A minibinder for an AraC family transcriptional regulator

How can a small helical protein cover a leucine-rich surface that has charged side chains along its edges? Burying nonpolar groups is favorable, but taking water away from a charge is costly unless a polar partner replaces it. That is the problem posed by this site on an AraC family transcriptional regulator from Pseudomonadota. All structures here are computed, and whether binding rises or falls is a prediction that no experiment has checked.

The target sequence is: MTQPKLQTFGEVAGARKVIAQSIDYADGTHEIAHVHHRAQLVYATTGIVRATTPFGLWMLTPGHALLIGSQVEHELHMVGQVSMRTLYIDPDALPKDRSECRMIPVDALLRASILGMFDPALDDAGDGADKADKAGVEAADRGTGGSAASGSVRDTLLVPLVLRLVQLACERAPDARLPLPGHARLRRICERLIAQPASNDTLEDWADEVGASARTVARLFRQETGMTFGQWREQLRLADAMSKLSVGHPVARIAQHLGYADVRTFSVMFRRAFGCTPQQFRQRVREPAGSQEWAG

The 75-residue starting binder is: MSRDFQIAERILPILLQMAGMVRKYAAGTATPADDARFDRLLREARRLVAQLDPSERGLRAEVLRDLEDLRRKYQ

Folding the sequences together gives this model.
């Protein structure tokens, strides 16, 4: 019977495998491009985070997290008020085939586990306290949370659980990135469209700018992104719709802005892509986890 | 807060207790009372998982299986 990788989540002596950081961002906040050694699990309980890497663009919603691999350059833009709950993970604690970026679904248990990393009650060794692993800890020395001296419920039990749940979510996650081409002129065109998603540029317009036939541009685009221009534009427009929904734009206005004939047509396409209506999506992303007090 | 979030908040401490008990099995210090307690926790966790929306069940069932397999390995 093959043991799952729970033992690989064991502690490295004197070093924390996961560091948790909580930051609340205002709408429009921009973290410029940077790199670091630890992998980063970006999770926001409210708002949307647009993440850009050399491998593509992700629109991160509260139902998802983005795992950014070690040394991967990334840039983050906050859409709406963003309550970010980030885990910085020692890359040796992750499966090696997860060195790139992957957007993963965050189900209710993974969410509870990520948020548990910020719960001071889990800094204490509170359950199973009958054993020797808690024998050396006195209540009088509780002022220092998150110490390198392991023994807390968070470090010994929750961290391995979080890492296992992230691994499992990665195994089931579809590729949800909006890929960016490597070809310099095509990439620049994509970046302009990201800035203006409603643009009606045609493939022929791009061909003129690149200095090649439309057939050649279409082939390059598909080779470098894995999708047609039409598919890519549709995904970009859906991502733009998600951003506007998160800040409260009316569904009808979004549909009109993006050139859909009516709200029904837009809603059908949105539901096909995301499994919920635009109205349901807006309600989800605008419900902060810590203030779900309902007026009825 | 959604029903699934509330259920997950109840499942998490059960999983942490079971994981702590697996450490007792690995250390060779588990008792027959620990076996009975692990079985009760497992039943309660399964009951709670069954209350989740079907789309939310898969990852939790795998974690429960992992914990059960680890206990069996160390028994």
């Amino acid at each position: 019977m093959t043991q799952p990788k729970l033992q690989t989540f064991g502690e490295v002596a004197g070093a924390r495998k996961v560091i948790a950081q909580s930051i609340d961002y205002a709408d429009g906040t921009h973290e410029i491009a940077h790199v670091h050694h630890r992998a980063q699990l970006v999770y926001a309980t409210t708002g949307i985070v647009r993440a850009t890497t050399p491998f593509g663009l992700w629109m991160l919603t509260p139902g998802h997290a983005l795992l950014i691999g070690s040394q991967v350059e990334h840039e983050l833009h906050m859409v709406g008020q963003v309550s970010m709950r980030t885990l910085y993970i020692d890359p040796d604690a992750l499966p090696k085939d997860r060195s790139e970026c992957r957007m993963i679904p965050v189900d209710a248990l993974l969410r509870a586990s990520i948020l548990g990393m910020f719960d001071p009650a889990l800094d204490d060794a509170g359950d199973g306290a009958d054993k020797a692993d808690k024998a050396g800890v006195e209540a009088a020395d509780r002022g220092t949370g998150g110490s390198a001296a392991s023994g807390s419920v968070r470090d010994t039990l929750l961290v391995p659980l979080v890492l296992r749940l992230v691994q499992l979510a990665c195994e089931r996650a579809p590729d949800a990135r909006l890929p960016l081409p490597g070809h310099a002129r095509l990439r620049r065109i994509c970046e302009r469209l990201i800035a203006q998603p409603a643009s009606n540029d045609t493939l022929e317009d791009w061909a003129d700018e690149v200095g090649a036939s439309a057939r050649t541009v279409a082939r390059l685009f598909r080779q470098e992104t894995g999708m047609t221009f039409g598919q890519w534009r549709e995904q970009l427009r859906l991502a733009d719709a998600m951003s506007k929904l998160s800040v409260g734009h009316p569904v009808a206005r979004i549909a009109q802005h993006l050139g859909y004939a009516d709200v029904r047509t837009f809603s059908v396409m949105f539901r096909r892509a995301f499994g919920c209506t635009p109205q349901q999506f807006r309600q989800r992303v605008r419900e902060p986890a810590g203030s779900q007090e309902w007026a009825g | 807060m959604s029903r699934d979030f509330q259920i997950a908040e109840r499942i998490l401490p059960i999983l942490l207790q079971m994981a702590g008990m697996v450490r007792k099995y690995a250390a060779g210090t588990a008792t027959p009372a620990d076996d009975a307690r692990f079985d009760r926790l497992l039943r309660e966790a399964r009951r709670l998982v069954a209350q989740l929306d079907p789309s939310e069940r898969g990852l939790r069932a795998e974690v429960l299986r992992d914990l059960e397999d680890l206990r069996r390995k160390y028994q």

The binder engages the site through its first and third helices. Each mutant is made from and compared with the parent sequence, meaning the best design up to that point.

What does M21I, in the binder's first helix, do to the starting design? The mutant far outperforms it in silico and becomes the parent sequence. Neither methionine nor isoleucine makes a lasting contact with the target. The binder shifts, bringing its R23 against target L157 and taking its V63 away from target L165. The effect may be indirect, through the binder's own packing, but the contacts do not explain its size.

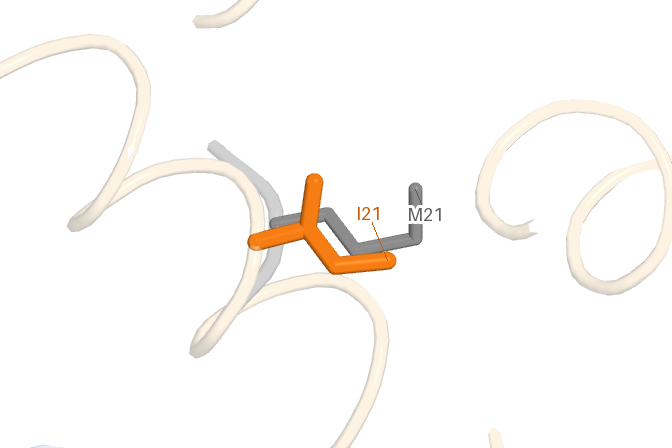
M21I is shown with the old side chain gray and the new one orange; target residues, blue in close-ups, are too distant to appear here. Here and below, any dashes link polar atoms that lie close in one sampled model; the description keeps to bonds found in a majority of the models.

How does L59S in the third helix fare? It is expected to reduce affinity, so L59 stays. Leucine rests against target L168, whereas serine, in a shifted pose, forms a hydrogen bond to target D107. A bond that must compete with water probably does not repay the lost nonpolar contact.

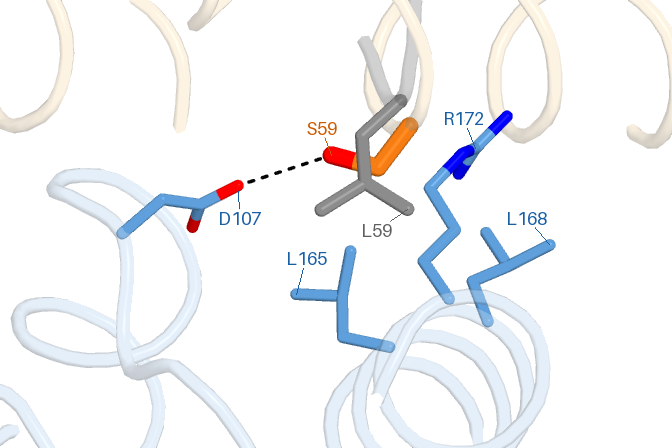
L59S is shown with target D107, L165, L168 and R172.

What follows from E56N, which removes a negative charge from the third helix? The mutant underperforms badly in silico and is set aside. Binder E56 lies against target D107, a like charge, but also makes a hydrogen bond to the backbone of target A108. With asparagine, the binder cannot be placed reliably on the target. The shorter side chain may fail to keep that bond, which could matter more than any repulsion.

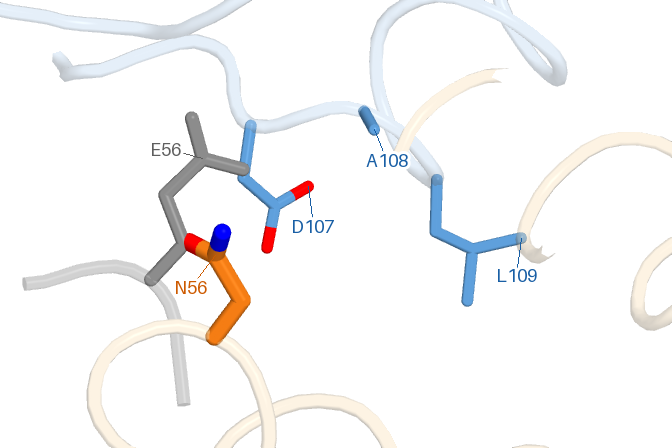
E56N is shown with target D107, A108 and L109.

And R60M, a turn further along the same helix? This substitution is expected to enhance affinity, and it joins M21I in the parent sequence. Arginine forms a salt bridge with target D107 and touches target L109, while methionine keeps only the leucine contact. As the pose adjusts, binder V63 regains target L165, although binder L12 loses target L109 and binder L15 loses target L161. A flexible nonpolar side chain plausibly suits this spot better than a charge that is costly to bury.

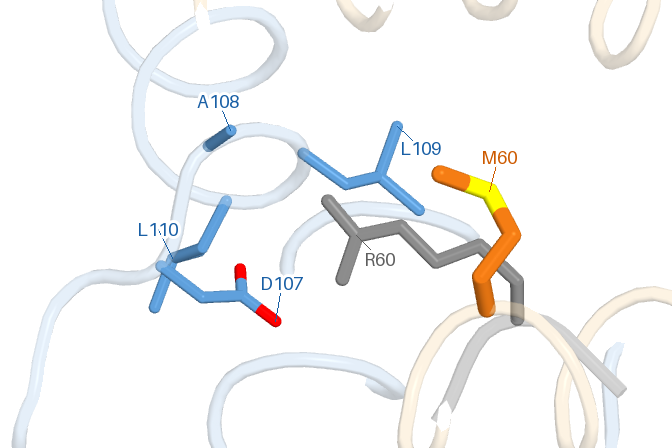
R60M is shown with target D107, A108, L109 and L110.

What happens with D4M, near the start of the first helix? A large drop in affinity is expected, and D4 is retained. Either residue only grazes target A108, yet the binder moves: its R23 leaves target L157, and its E56 loses the hydrogen bond to target A108. Aspartate often stabilizes the beginning of a helix and may do so here, but its own contacts do not account for the result.

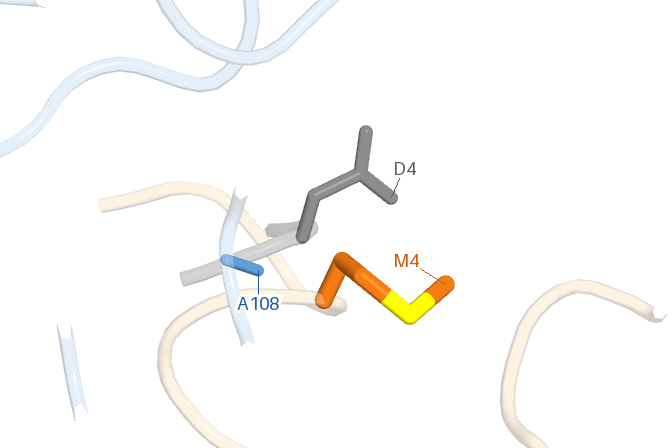
D4M is shown beside target A108.

Does R23V, toward the other end of that helix, change the ranking? No, it performs about as well as the parent sequence in silico and is not carried forward. Arginine lies against target F9, T156 and L157 and bonds to the backbone of target F9. Valine touches target F9 and G10, and the altered pose brings binder L70 onto target F9 too. The new packing may offset what is lost.

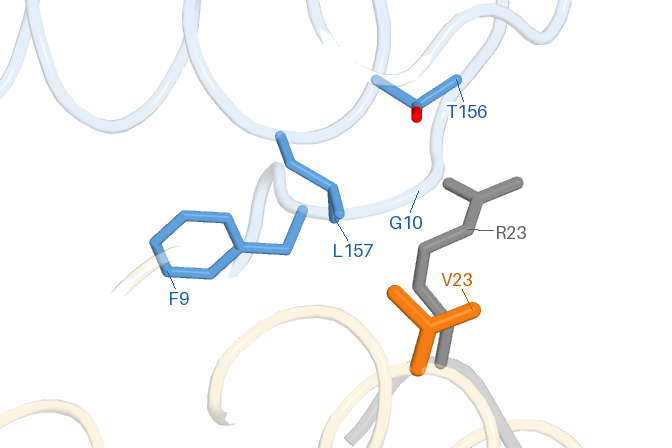
R23V is shown with target F9, G10, T156 and L157.

What comes of reversing a charge in the third helix with E56K? It is expected to reduce affinity sharply, so E56 remains. Lysine might seem a natural partner for target D107, but no dependable bound arrangement emerges. Since both asparagine and lysine fare poorly, the likelier lesson is that glutamate helps position the binder through its hydrogen bond to target A108.

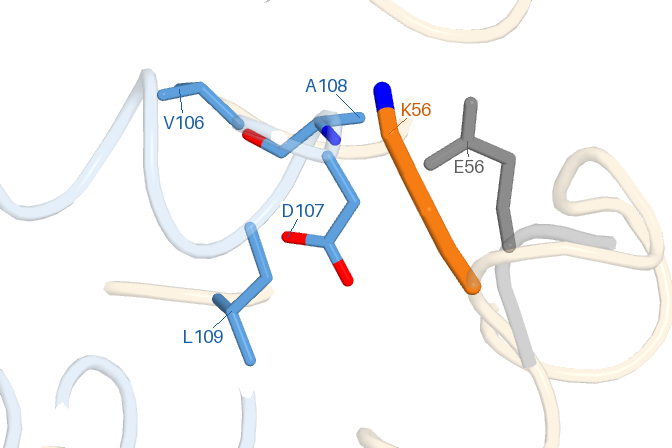
E56K is laid onto the pose of the parent sequence, with target V106, D107, A108 and L109.

How does Q6R in the first helix compare? Predicted affinity is essentially unchanged, and the parent sequence stands. The pose shifts, but neither glutamine nor arginine holds a contact with the target, which is consistent with a position that accepts different polar residues.

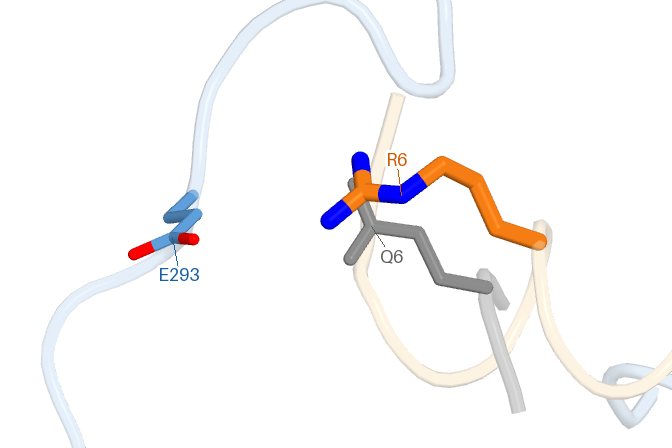
Q6R is shown with target E293.

What is the effect of adding a ring to the first helix with A19F? The mutant roughly ties with the parent sequence in silico, and A19 is kept. Alanine touches target F9, whereas phenylalanine reaches target L157 and P160. Meanwhile the binder moves and its R23 loses target L157, so the ring appears to trade contacts without a net gain.

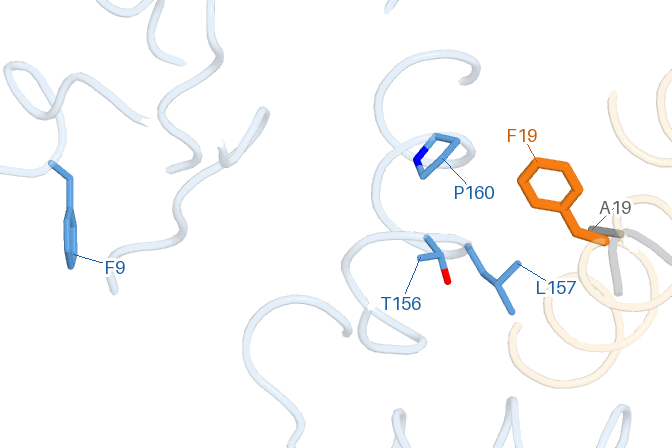
A19F is shown with target F9, T156, L157 and P160.

Where does L16M, in the middle of the first helix, rank? It comes out about level in silico and is not adopted. Leucine sits against target L157 and L158, and methionine keeps both while extending to target L122. In the adjusted pose, binder L12 gains target L158 and binder R23 loses target L157. A flexible nonpolar residue of similar size seems able to do the same job.

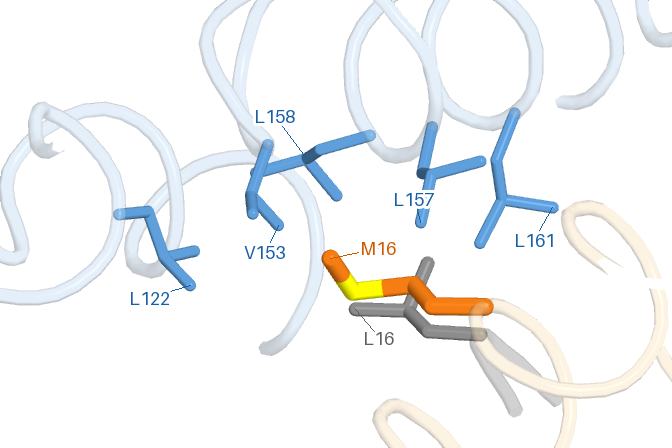
L16M is shown with target L122, V153, L157, L158 and L161.

What about L16W at the same position? This mutant underperforms by a wide margin in silico and is dropped. Where leucine fits against target L157 and L158, tryptophan gives no trustworthy model of the complex. Given that methionine is tolerated, the large, rigid ring system is probably too bulky for the space.

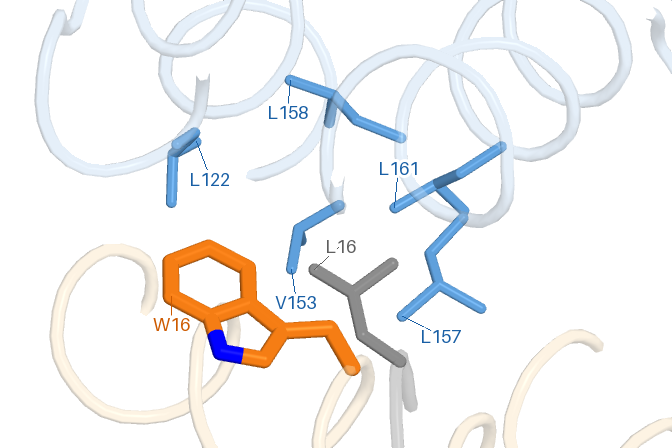
L16W is shown with target L122, V153, L157, L158 and L161.

And if the substitution is L16H? Affinity is expected to fall steeply, so leucine stays. Histidine keeps target L157 but exchanges target L158 for V153. The change spreads along the helix: binder F5 moves from target A108 to A112, binder L15 loses target L109, and binder R23 loses target L157. A polar ring is probably a poor match for these leucines, and together the variants suggest that position 16 prefers a medium-sized, nonaromatic, nonpolar side chain.

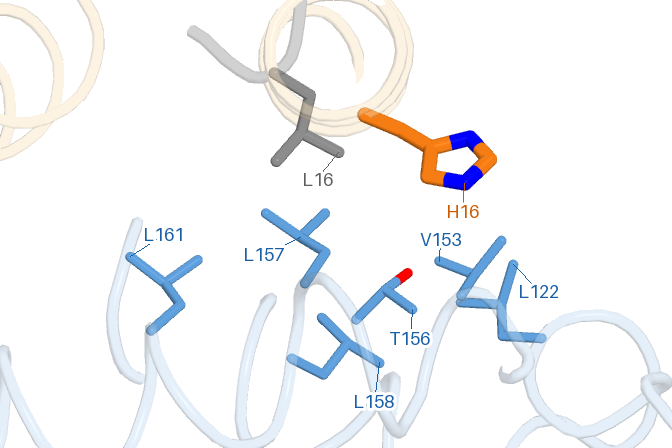
L16H is shown with target L122, V153, T156, L157, L158 and L161.

How does the third helix respond to V63D? The mutant severely underperforms in silico, and V63 is kept. Valine nestles against target L161 and L165, while the aspartate version has no reliable placement. The likely cause is the cost of stripping water from a carboxylate to set it between leucines.

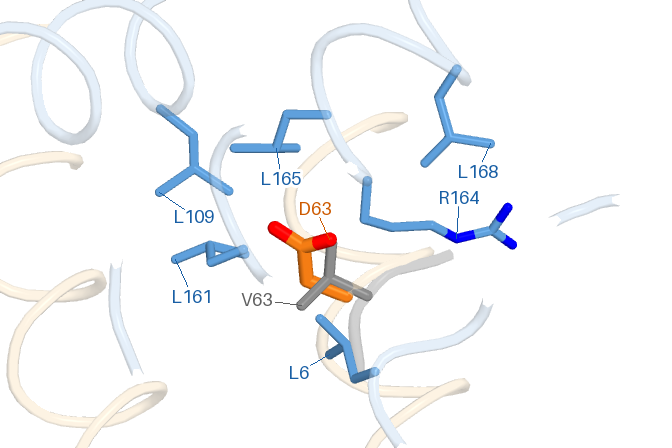
V63D is laid onto the pose of the parent sequence, with target L6, L109, L161, R164, L165 and L168.

What does neutralizing a first-helix glutamate with E9Q do? Little change in affinity is expected, and the substitution is not retained. Glutamate only brushes target R111 and A112, whereas glutamine makes a hydrogen bond to the backbone of target E293. Binder F5 also slides from target A108 to A112 and L115. The new bond involves the target's possibly mobile tail, which may be why it adds little.

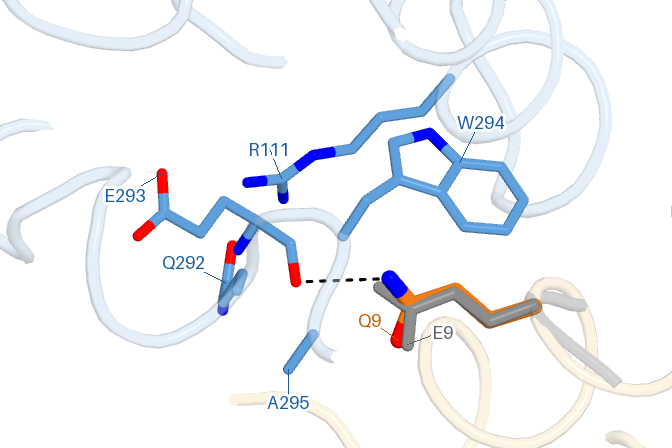
E9Q is shown with target R111, Q292, E293, W294 and A295.

How does L70F, late in the third helix, perform? It is about even with the parent sequence in silico, so L70 stays. Leucine touches target L6, while phenylalanine finds no consistent partner in the shifted pose. That contact therefore seems to contribute little.

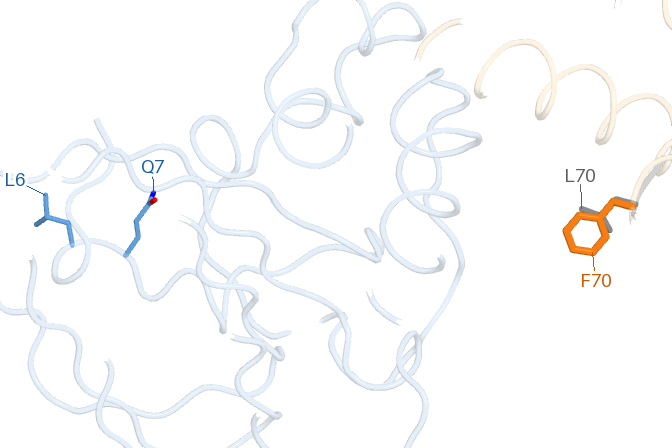
L70F is shown with target L6 and Q7.

The best design overall is M21I+R60M, which far outperforms the starting binder in silico and has a confidently predicted interface. Its sequence is: MSRDFQIAERILPILLQMAGIVRKYAAGTATPADDARFDRLLREARRLVAQLDPSERGLMAEVLRDLEDLRRKYQ

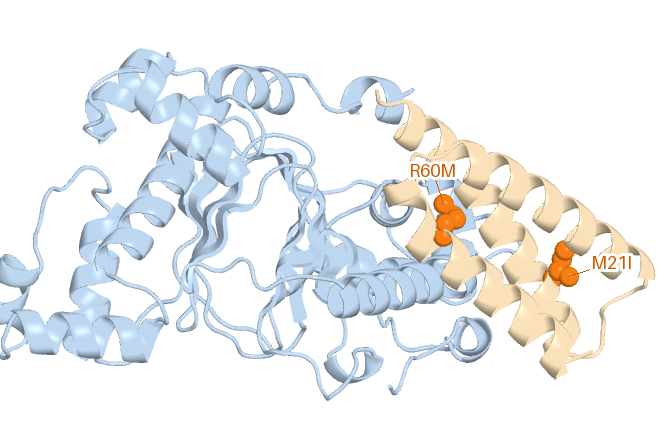
The whole final complex is shown with the target pale blue, the binder pale orange, and binder I21 and M60 as orange spheres.

The predictions favor a binder with a nonpolar center of moderately sized side chains. Binder position 16 wants leucine or methionine against target L157 and L158, and position 63 suits valine against target L161 and L165. Leucine is preferred to serine at 59, beside target L168, and methionine to arginine at 60, beside target L109. Binder F5, A8, L12 and L15 extend this surface, while binder E62, D66 and D69 form salt bridges with target R172, R164 and K5, respectively, though none of these positions is varied here.

The predictions also favor keeping binder E56, bonded to the backbone of target A108 despite the nearby like charge, along with binder I21 and D4, whose advantages direct contacts do not explain. Binder positions 6, 9, 19, 23 and 70 each tolerate the substitution tried. The things to avoid are a bulky or polar ring at 16, a negative charge at 63, a small polar residue at 59, and replacing E56 on the strength of charge alone.